Interviewer: The target is a KH domain-containing protein from an unclassified Bdellovibrio.

Target sequence: MSSRVHLPGTEISNTFISSHSQEDIRKDIGSLLKTILQRIVRNPNDVMVTYLIGDRTTVYSVAVHLDDYGYLLGRKGATINSLRSIARAMLARHEIRAVVDAPHTPFNGNQDDSY

Starting binder: QLSPQQLRRWEDALEASREEIRAARAKVGGGEEEEEEEEEEEEEEEEDEDAVEQLRALLRIYRALAEALEEMKKQLQ

The two are predicted to dock like this:
């Protein structure tokens, strides 16, 4: 029913399709990330996932209990990199570019001095 | 509570996780499909350790997704 023919000569952005649908997906992905992390960490009640919509990128910020950042990162950062890949793949289907960030800086207890 | 839209999101997440696992497994070179190994293969692939760690992390995340989905389905019935 809705337009099977795009207007030639008019550059219509696909972003007008539905912004509320994109917001639902952002919320659902945030909840999905939180649920995954709650099964990985020792302190599931301290898991928090929020997001900010930047100019071209949605930035998911993940926080966990200070004792759980090793679990969030995984060996060589493999766990957070895997979360990034999955979130990126899911959100790309809806034309949303996303990154997953753990903005907490390293704790002096469990990390090397490499940061 | 699981809505039909949220169920689809979780199913999409499992599919995306499978695709990432398949890509990671191809990079490790352990065969084109699962070798059914007992997950202790990493001790031999020192040059591919980053790829192996990525694969292990993806498998752990997939399991977490599948378990969470199964738990949500119990709440439905």
């Amino acid at each position: 029913m809705s337009s099977r023919v795009h207007l030639p000569g008019t550059e219509i952005s696909n972003t007008f399709i539905s912004s509320h649908s994109q917001e639902d997906i952002r919320k659902d992905i945030g909840s999905l990330l939180k649920t995954i992390l709650q099964r990985i960490v020792r302190n599931p009640n301290d898991v928090m996932v929020t997001y900010l919509i930047g100019d071209r990128t949605t930035v998911y910020s993940v926080a966990v209990h200070l004792d759980d950042y090793g679990y969030l990162l995984g060996r060589k950062g493999a766990t957070i990199n895997s979360l990034r890949s999955i979130a990126r793949a899911m959100l790309a289907r809806h034309e949303i570019r996303a990154v997953v960030d753990a903005p907490h800086t390293p704790f002096n207890g469990n990390q090397d001095d490499s940061y | 509570q699981l809505s039909p839209q949220q169920l689809r999101r979780w199913e999409d997440a499992l599919e995306a996780s499978r695709e990432e696992i398949r890509a990671a497994r191809a990079k490790v070179g352990g065969g084109e499909e699962e070798e059914e190994e007992e997950e202790e293969e990493e001790e031999e692939e020192e040059e591919d350790e980053d790829a192996v760690e990525q694969l292990r992390a993806l498998l752990r995340i997939y399991r977490a997704l599948a378990e969470a989905l199964e738990e949500m389905k119990k709440q439905l019935q």

Designer: Every structure and outcome here comes from computation, not from an assay.

Interviewer: The first round puts Q6D, A16L, R60K and E67A into the binder. Which way does binding move?

Designer: Downward, in the prediction. L16, on helix 1, packs against target A89 and M90, and K60 against target I40. But D6 brings a negative charge near target D28, and A67, on helix 2, loses a salt bridge to target R39. Those electrostatic costs may outweigh the packing.

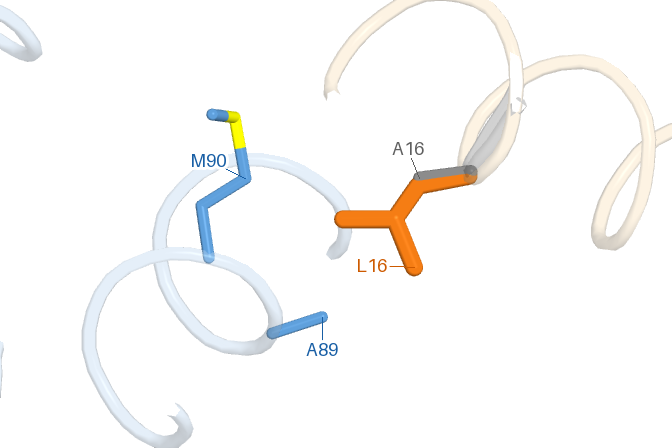
A16L beside target A89 and M90, with the old binder laid onto the new pose, the old side chain gray, the new orange and target residues blue. Only one of the repeated predictions is pictured each time, with dashes for its possible hydrogen bonds; some don't hold up in repeat predictions, and the text doesn't count them.

Interviewer: Do A16D and Q54Y make a better binder?

Designer: No, a predicted worse one. D16 forms a salt bridge with target R93, and Y54, on helix 2, packs on target S82 and hydrogen-bonds to S85. Both original residues made only marginal contact. Possibly a carboxylate suits the hydrophobic patch around position 16 poorly, but neither substitution is isolated.

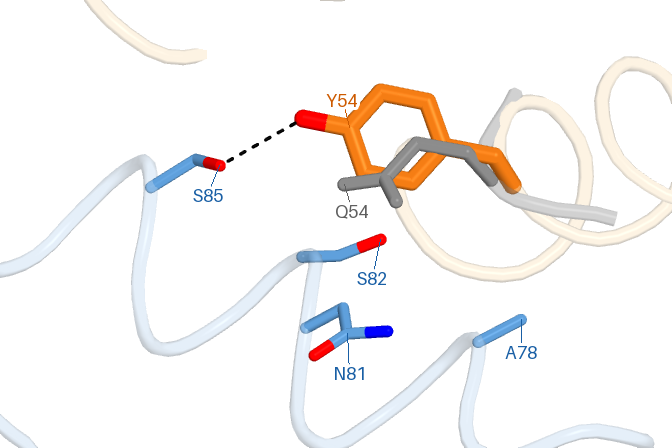
Q54Y with target A78, N81, S82 and S85.

Interviewer: What's the verdict on R9N?

Designer: Indifferent: no real change in computed binding. On helix 1, N9 still packs against target I25 and D28, and a hydrogen bond to D28 replaces arginine's salt bridge. A neutral polar partner seems sufficient.

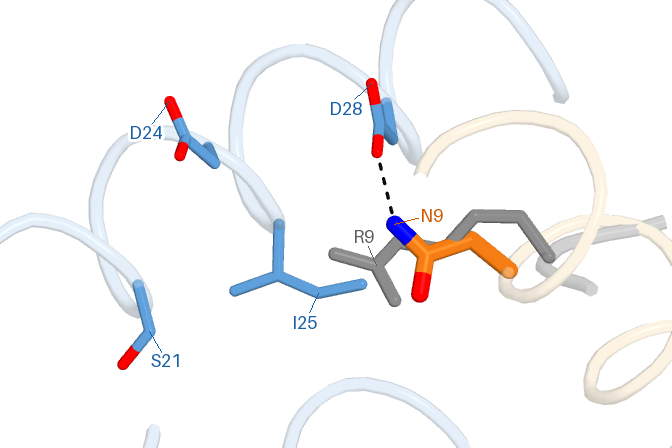
R9N with target S21, D24, I25 and D28.

Interviewer: Is complex formation favored or disfavored by E49D with L58Y?

Designer: Neither, as modelled. Both sit on helix 2. D49 preserves the salt bridge to target K76. Y58 keeps leucine's contact with target S82 and adds packing and a hydrogen bond at S85, without evident benefit.

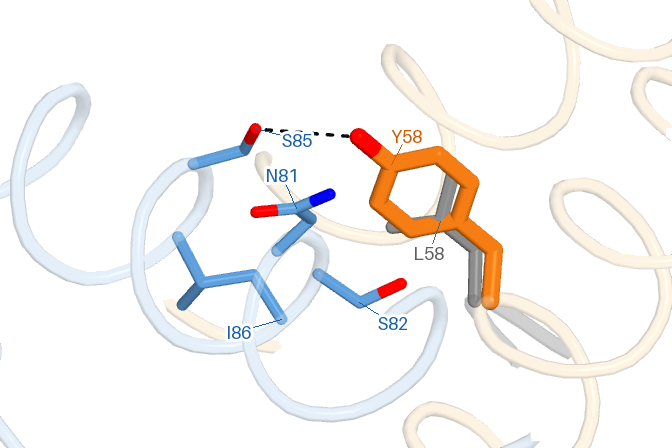
L58Y with target N81, S82, S85 and I86.

Interviewer: In which direction do L58T and E71D take binding?

Designer: Neither way, by prediction. The smaller T58 only grazes target S82, while D71, late in helix 2, retains the salt bridge to target R39. Position 58 appears tolerant of size.

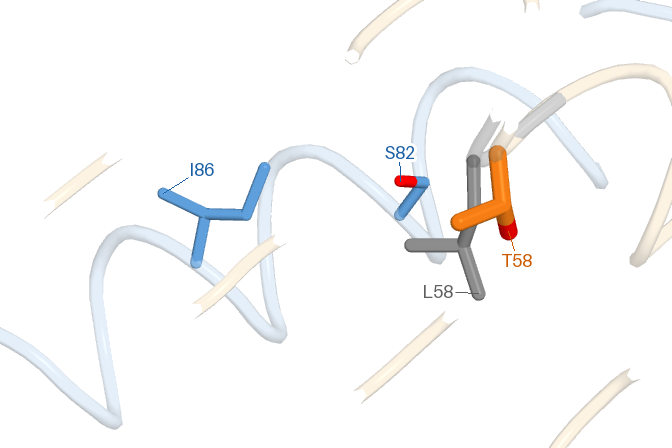
L58T with target S82 and I86.

Interviewer: Is the binder better with A57Q and I61M?

Designer: No, it's predicted to be worse. In mid-helix 2, Q57 adds a hydrogen bond to target T79, and M61 extends isoleucine's contacts with target I36, S82 and L83 to I40, T79 and I86. However, the salt bridges from binder E49 to target K76 and binder E53 to target R75 disappear. The longer side chains may shift how the helix sits.

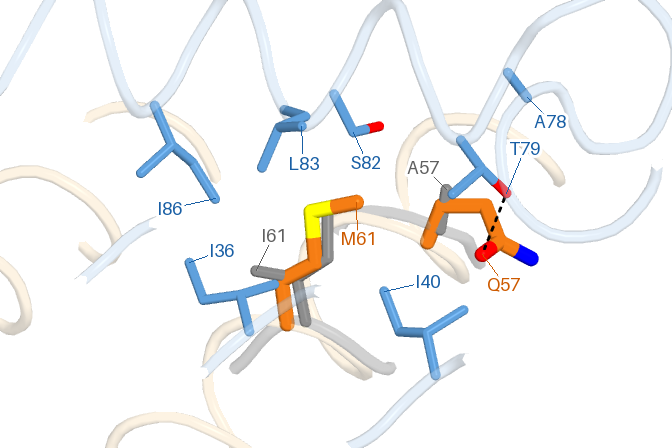
I61M and A57Q with target I36, I40, A78, T79, S82, L83 and I86.

Interviewer: Your verdict on A13V, E15A, L65Q and E71D?

Designer: Unfavorable: much weaker predicted binding, with no reliable placement on the target. In the baseline, A13 nestles against target L32 and M90, L65 packs on target L32 and I36, and E15 just brushes target R93. E71D was tolerated earlier, so I suspect crowding by valine or a polar glutamine in that hydrophobic patch.

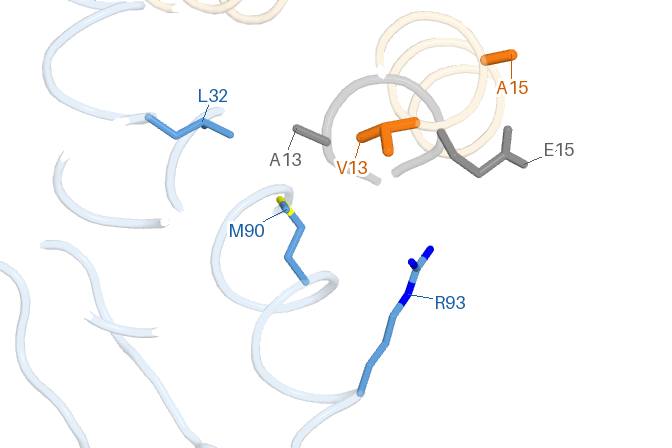
A13V and E15A, laid onto the earlier design's pose, with target L32, M90 and R93.

Interviewer: Do R9W and E53Q favor or disfavor the complex?

Designer: They disfavor it in the model. W9 spreads beyond target I25 and D28 to I29, M90 and H94, but gives up the salt bridge to D28. Q53 still touches target R75 without pairing charges. Losing both polar links may cost more than the ring gains.

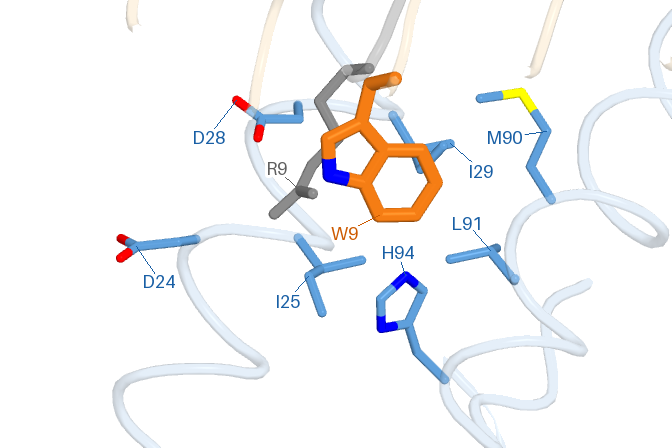
R9W with target D24, I25, D28, I29, M90, L91 and H94.

Interviewer: The next round combines D12E, A16V, D48F and D50A. Which way does binding go?

Designer: Upward: predicted binding improves, and this becomes the baseline. On helix 1, the longer E12 keeps the salt bridge to target R93 and adds packing on it and M90. V16 settles against target I86 and M90, which alanine scarcely reached. Position 48 makes no steady contact before or after, and binder positions 49 and 50 both lose their salt bridges to target K76. Better hydrophobic packing plausibly compensates, though the four substitutions share the credit.

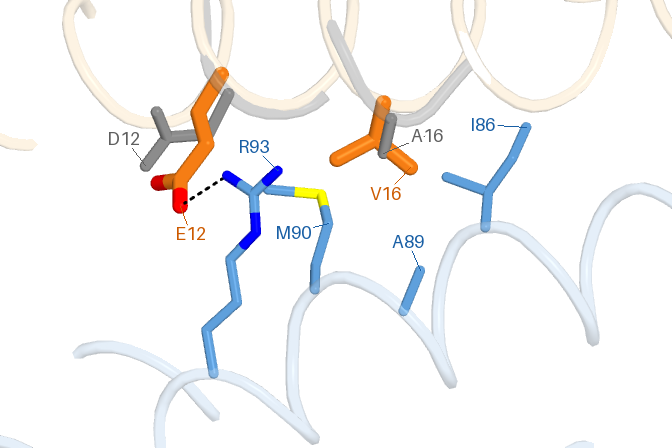
A16V and D12E with target I86, A89, M90 and R93.

Interviewer: Do R9G, L65H, A68M and E71T improve the binder?

Designer: No, it's computed to be far worse, and its position on the target is uncertain. The substitutions remove salt bridges to target D28 and R39, enlarge a residue lying near target T35 and R39, and put polar histidine where leucine met target L32 and I36. Glycine may also loosen helix 1. Any of these could contribute.

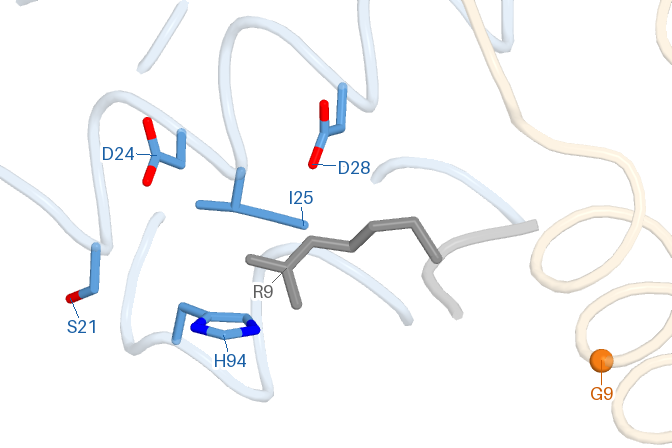
R9G, laid onto the earlier design's pose, with target S21, D24, I25, D28 and H94.

Interviewer: What's the verdict on W10Y?

Designer: Favorable: stronger predicted binding, so it joins the baseline. On helix 1, tyrosine keeps tryptophan's packing against target L32 and T35 and adds a hydrogen bond to T35. Binder E15 also gains a salt bridge to target R93. The smaller side chain may simply fit more comfortably.

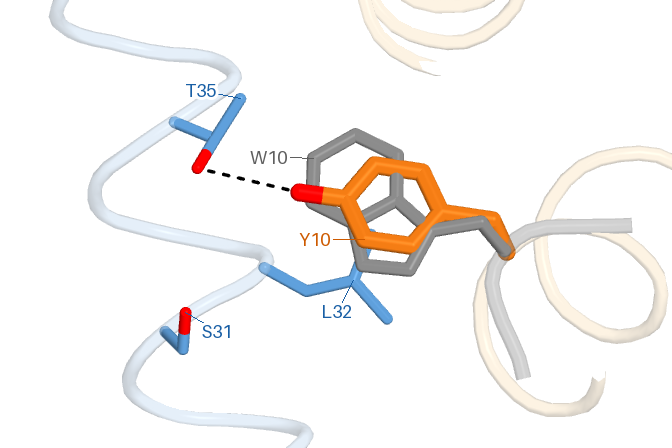
W10Y with target S31, L32 and T35.

Interviewer: Is complex formation helped or hindered by Q54S?

Designer: Neither, according to the prediction. Glutamine and serine both only skim target A78 and S82, so there is little to lose.

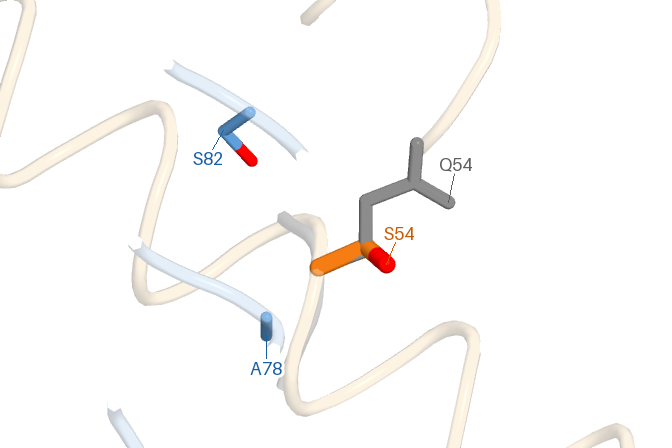
Q54S with target A78 and S82.

Interviewer: Which way does Y10I move binding?

Designer: There's no predicted shift. I10 loses the packing and hydrogen bond at target T35 and hardly reaches L32, while binder E20 gains packing on target S85 and binder E67 on target R39. Tyrosine's hydrogen bond therefore looks dispensable, and shedding tryptophan's bulk may be what mattered. Y10 stays.

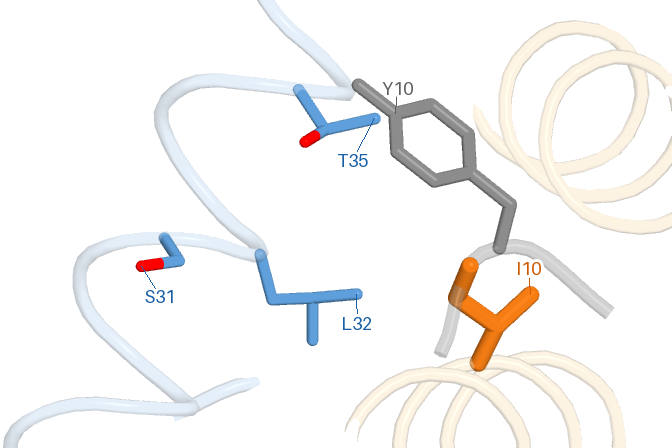
Y10I with target S31, L32 and T35.

Interviewer: Does E15D make a better binder?

Designer: No, it's no different as modelled. The shorter acid on helix 1 still forms the salt bridge to target R93, so either length seems to serve.

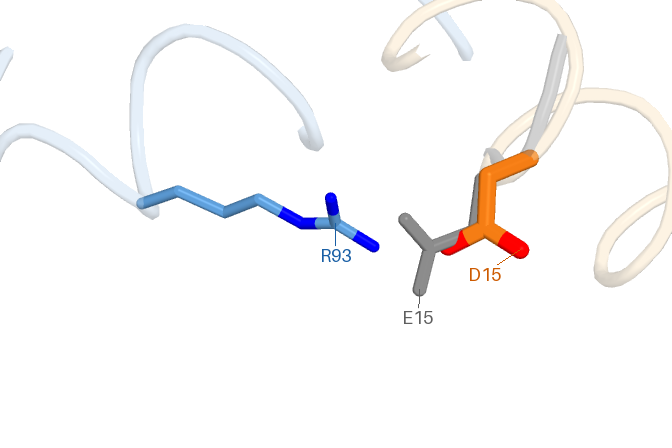
E15D with target R93.

Interviewer: And the verdict on L58N with A64L?

Designer: Favorable: predicted binding strengthens, and both enter the baseline. On helix 2, L64 keeps alanine's contacts with target I36 and R39 and also reaches I40. N58 trades packing on target S82 and I86 for a hydrogen bond to S82, and binder Y10 loses its hold on target T35. Since earlier changes at 58 made little difference, I lean toward leucine's hydrophobic filling as the cause, but it isn't tested alone.

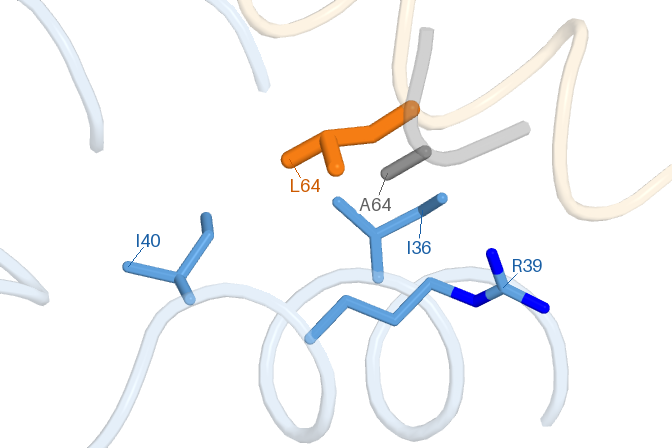
A64L with target I36, R39 and I40.

Interviewer: Is the complex favored or disfavored by A50Q, E53A, A57L and E71P?

Designer: Strongly disfavored in the prediction, with no dependable binding arrangement. Position 50 only brushed target K76, but E53 and E71 supplied salt bridges to target R75 and R39. Leucine may be too large where A57 met target A78, and proline can disrupt helix 2. Their effects can't be separated.

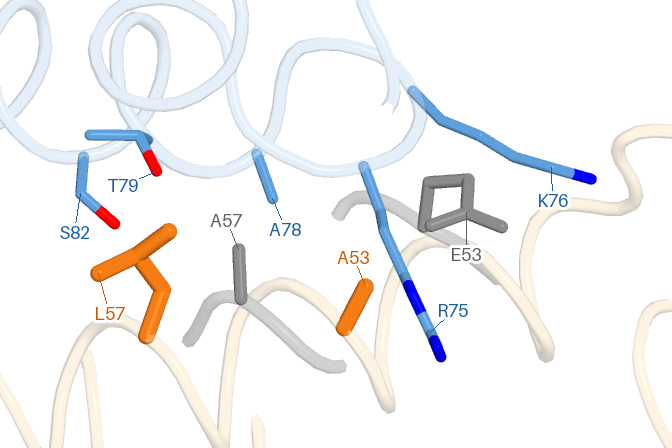
A57L and E53A, laid onto the earlier design's pose, with target R75, K76, A78, T79 and S82.

Interviewer: Which design comes out best overall?

Designer: The one carrying W10Y, D12E, A16V, D48F, D50A, L58N and A64L. Its predicted binding is far better than the starting design's, and its interface is modelled with confidence.

Final binder: QLSPQQLRRYEEALEVSREEIRAARAKVGGGEEEEEEEEEEEEEEEEFEAAVEQLRANLRIYRLLAEALEEMKKQLQ

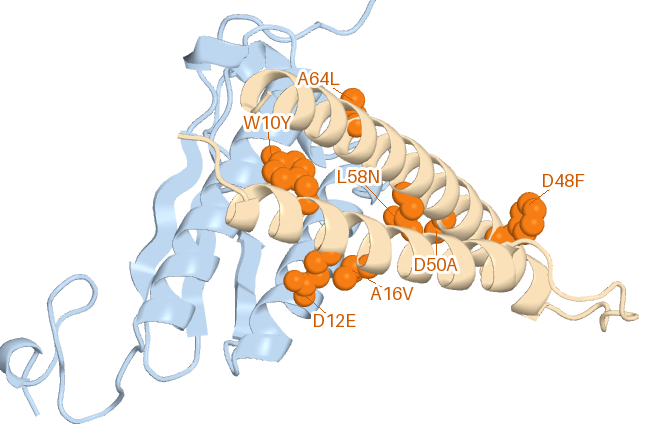
The final complex, with the target pale blue, the binder pale orange and side chains that differ from the start as orange spheres.

Interviewer: What does this target want from a binder?

Designer: The predictions favor two helices laying well-fitted hydrophobic side chains against it. Binder A13 and V16 cover target M90, I86 and A89, while binder I61, L64 and L65 cover target L83, I40, I36 and L32. Around these, they favor acids at binder 12, 53, 67 and 71, facing target R93, R75 and R39, and arginine or asparagine at 9, facing target D28. Position 10 does better with tyrosine or isoleucine than tryptophan. Position 58 accepts varied side chains, 54 takes glutamine or serine, and the salt bridges to target K76 appear expendable.

Designs fare worse with polar residues at 65, larger ones at 13 or 57, an acid at 16 or near target D28, or glycine or proline in the helices, although each of those warnings comes from combined substitutions. Extra contacts alone don't ensure better predicted binding, especially when they come at the expense of pairing with the target's arginines.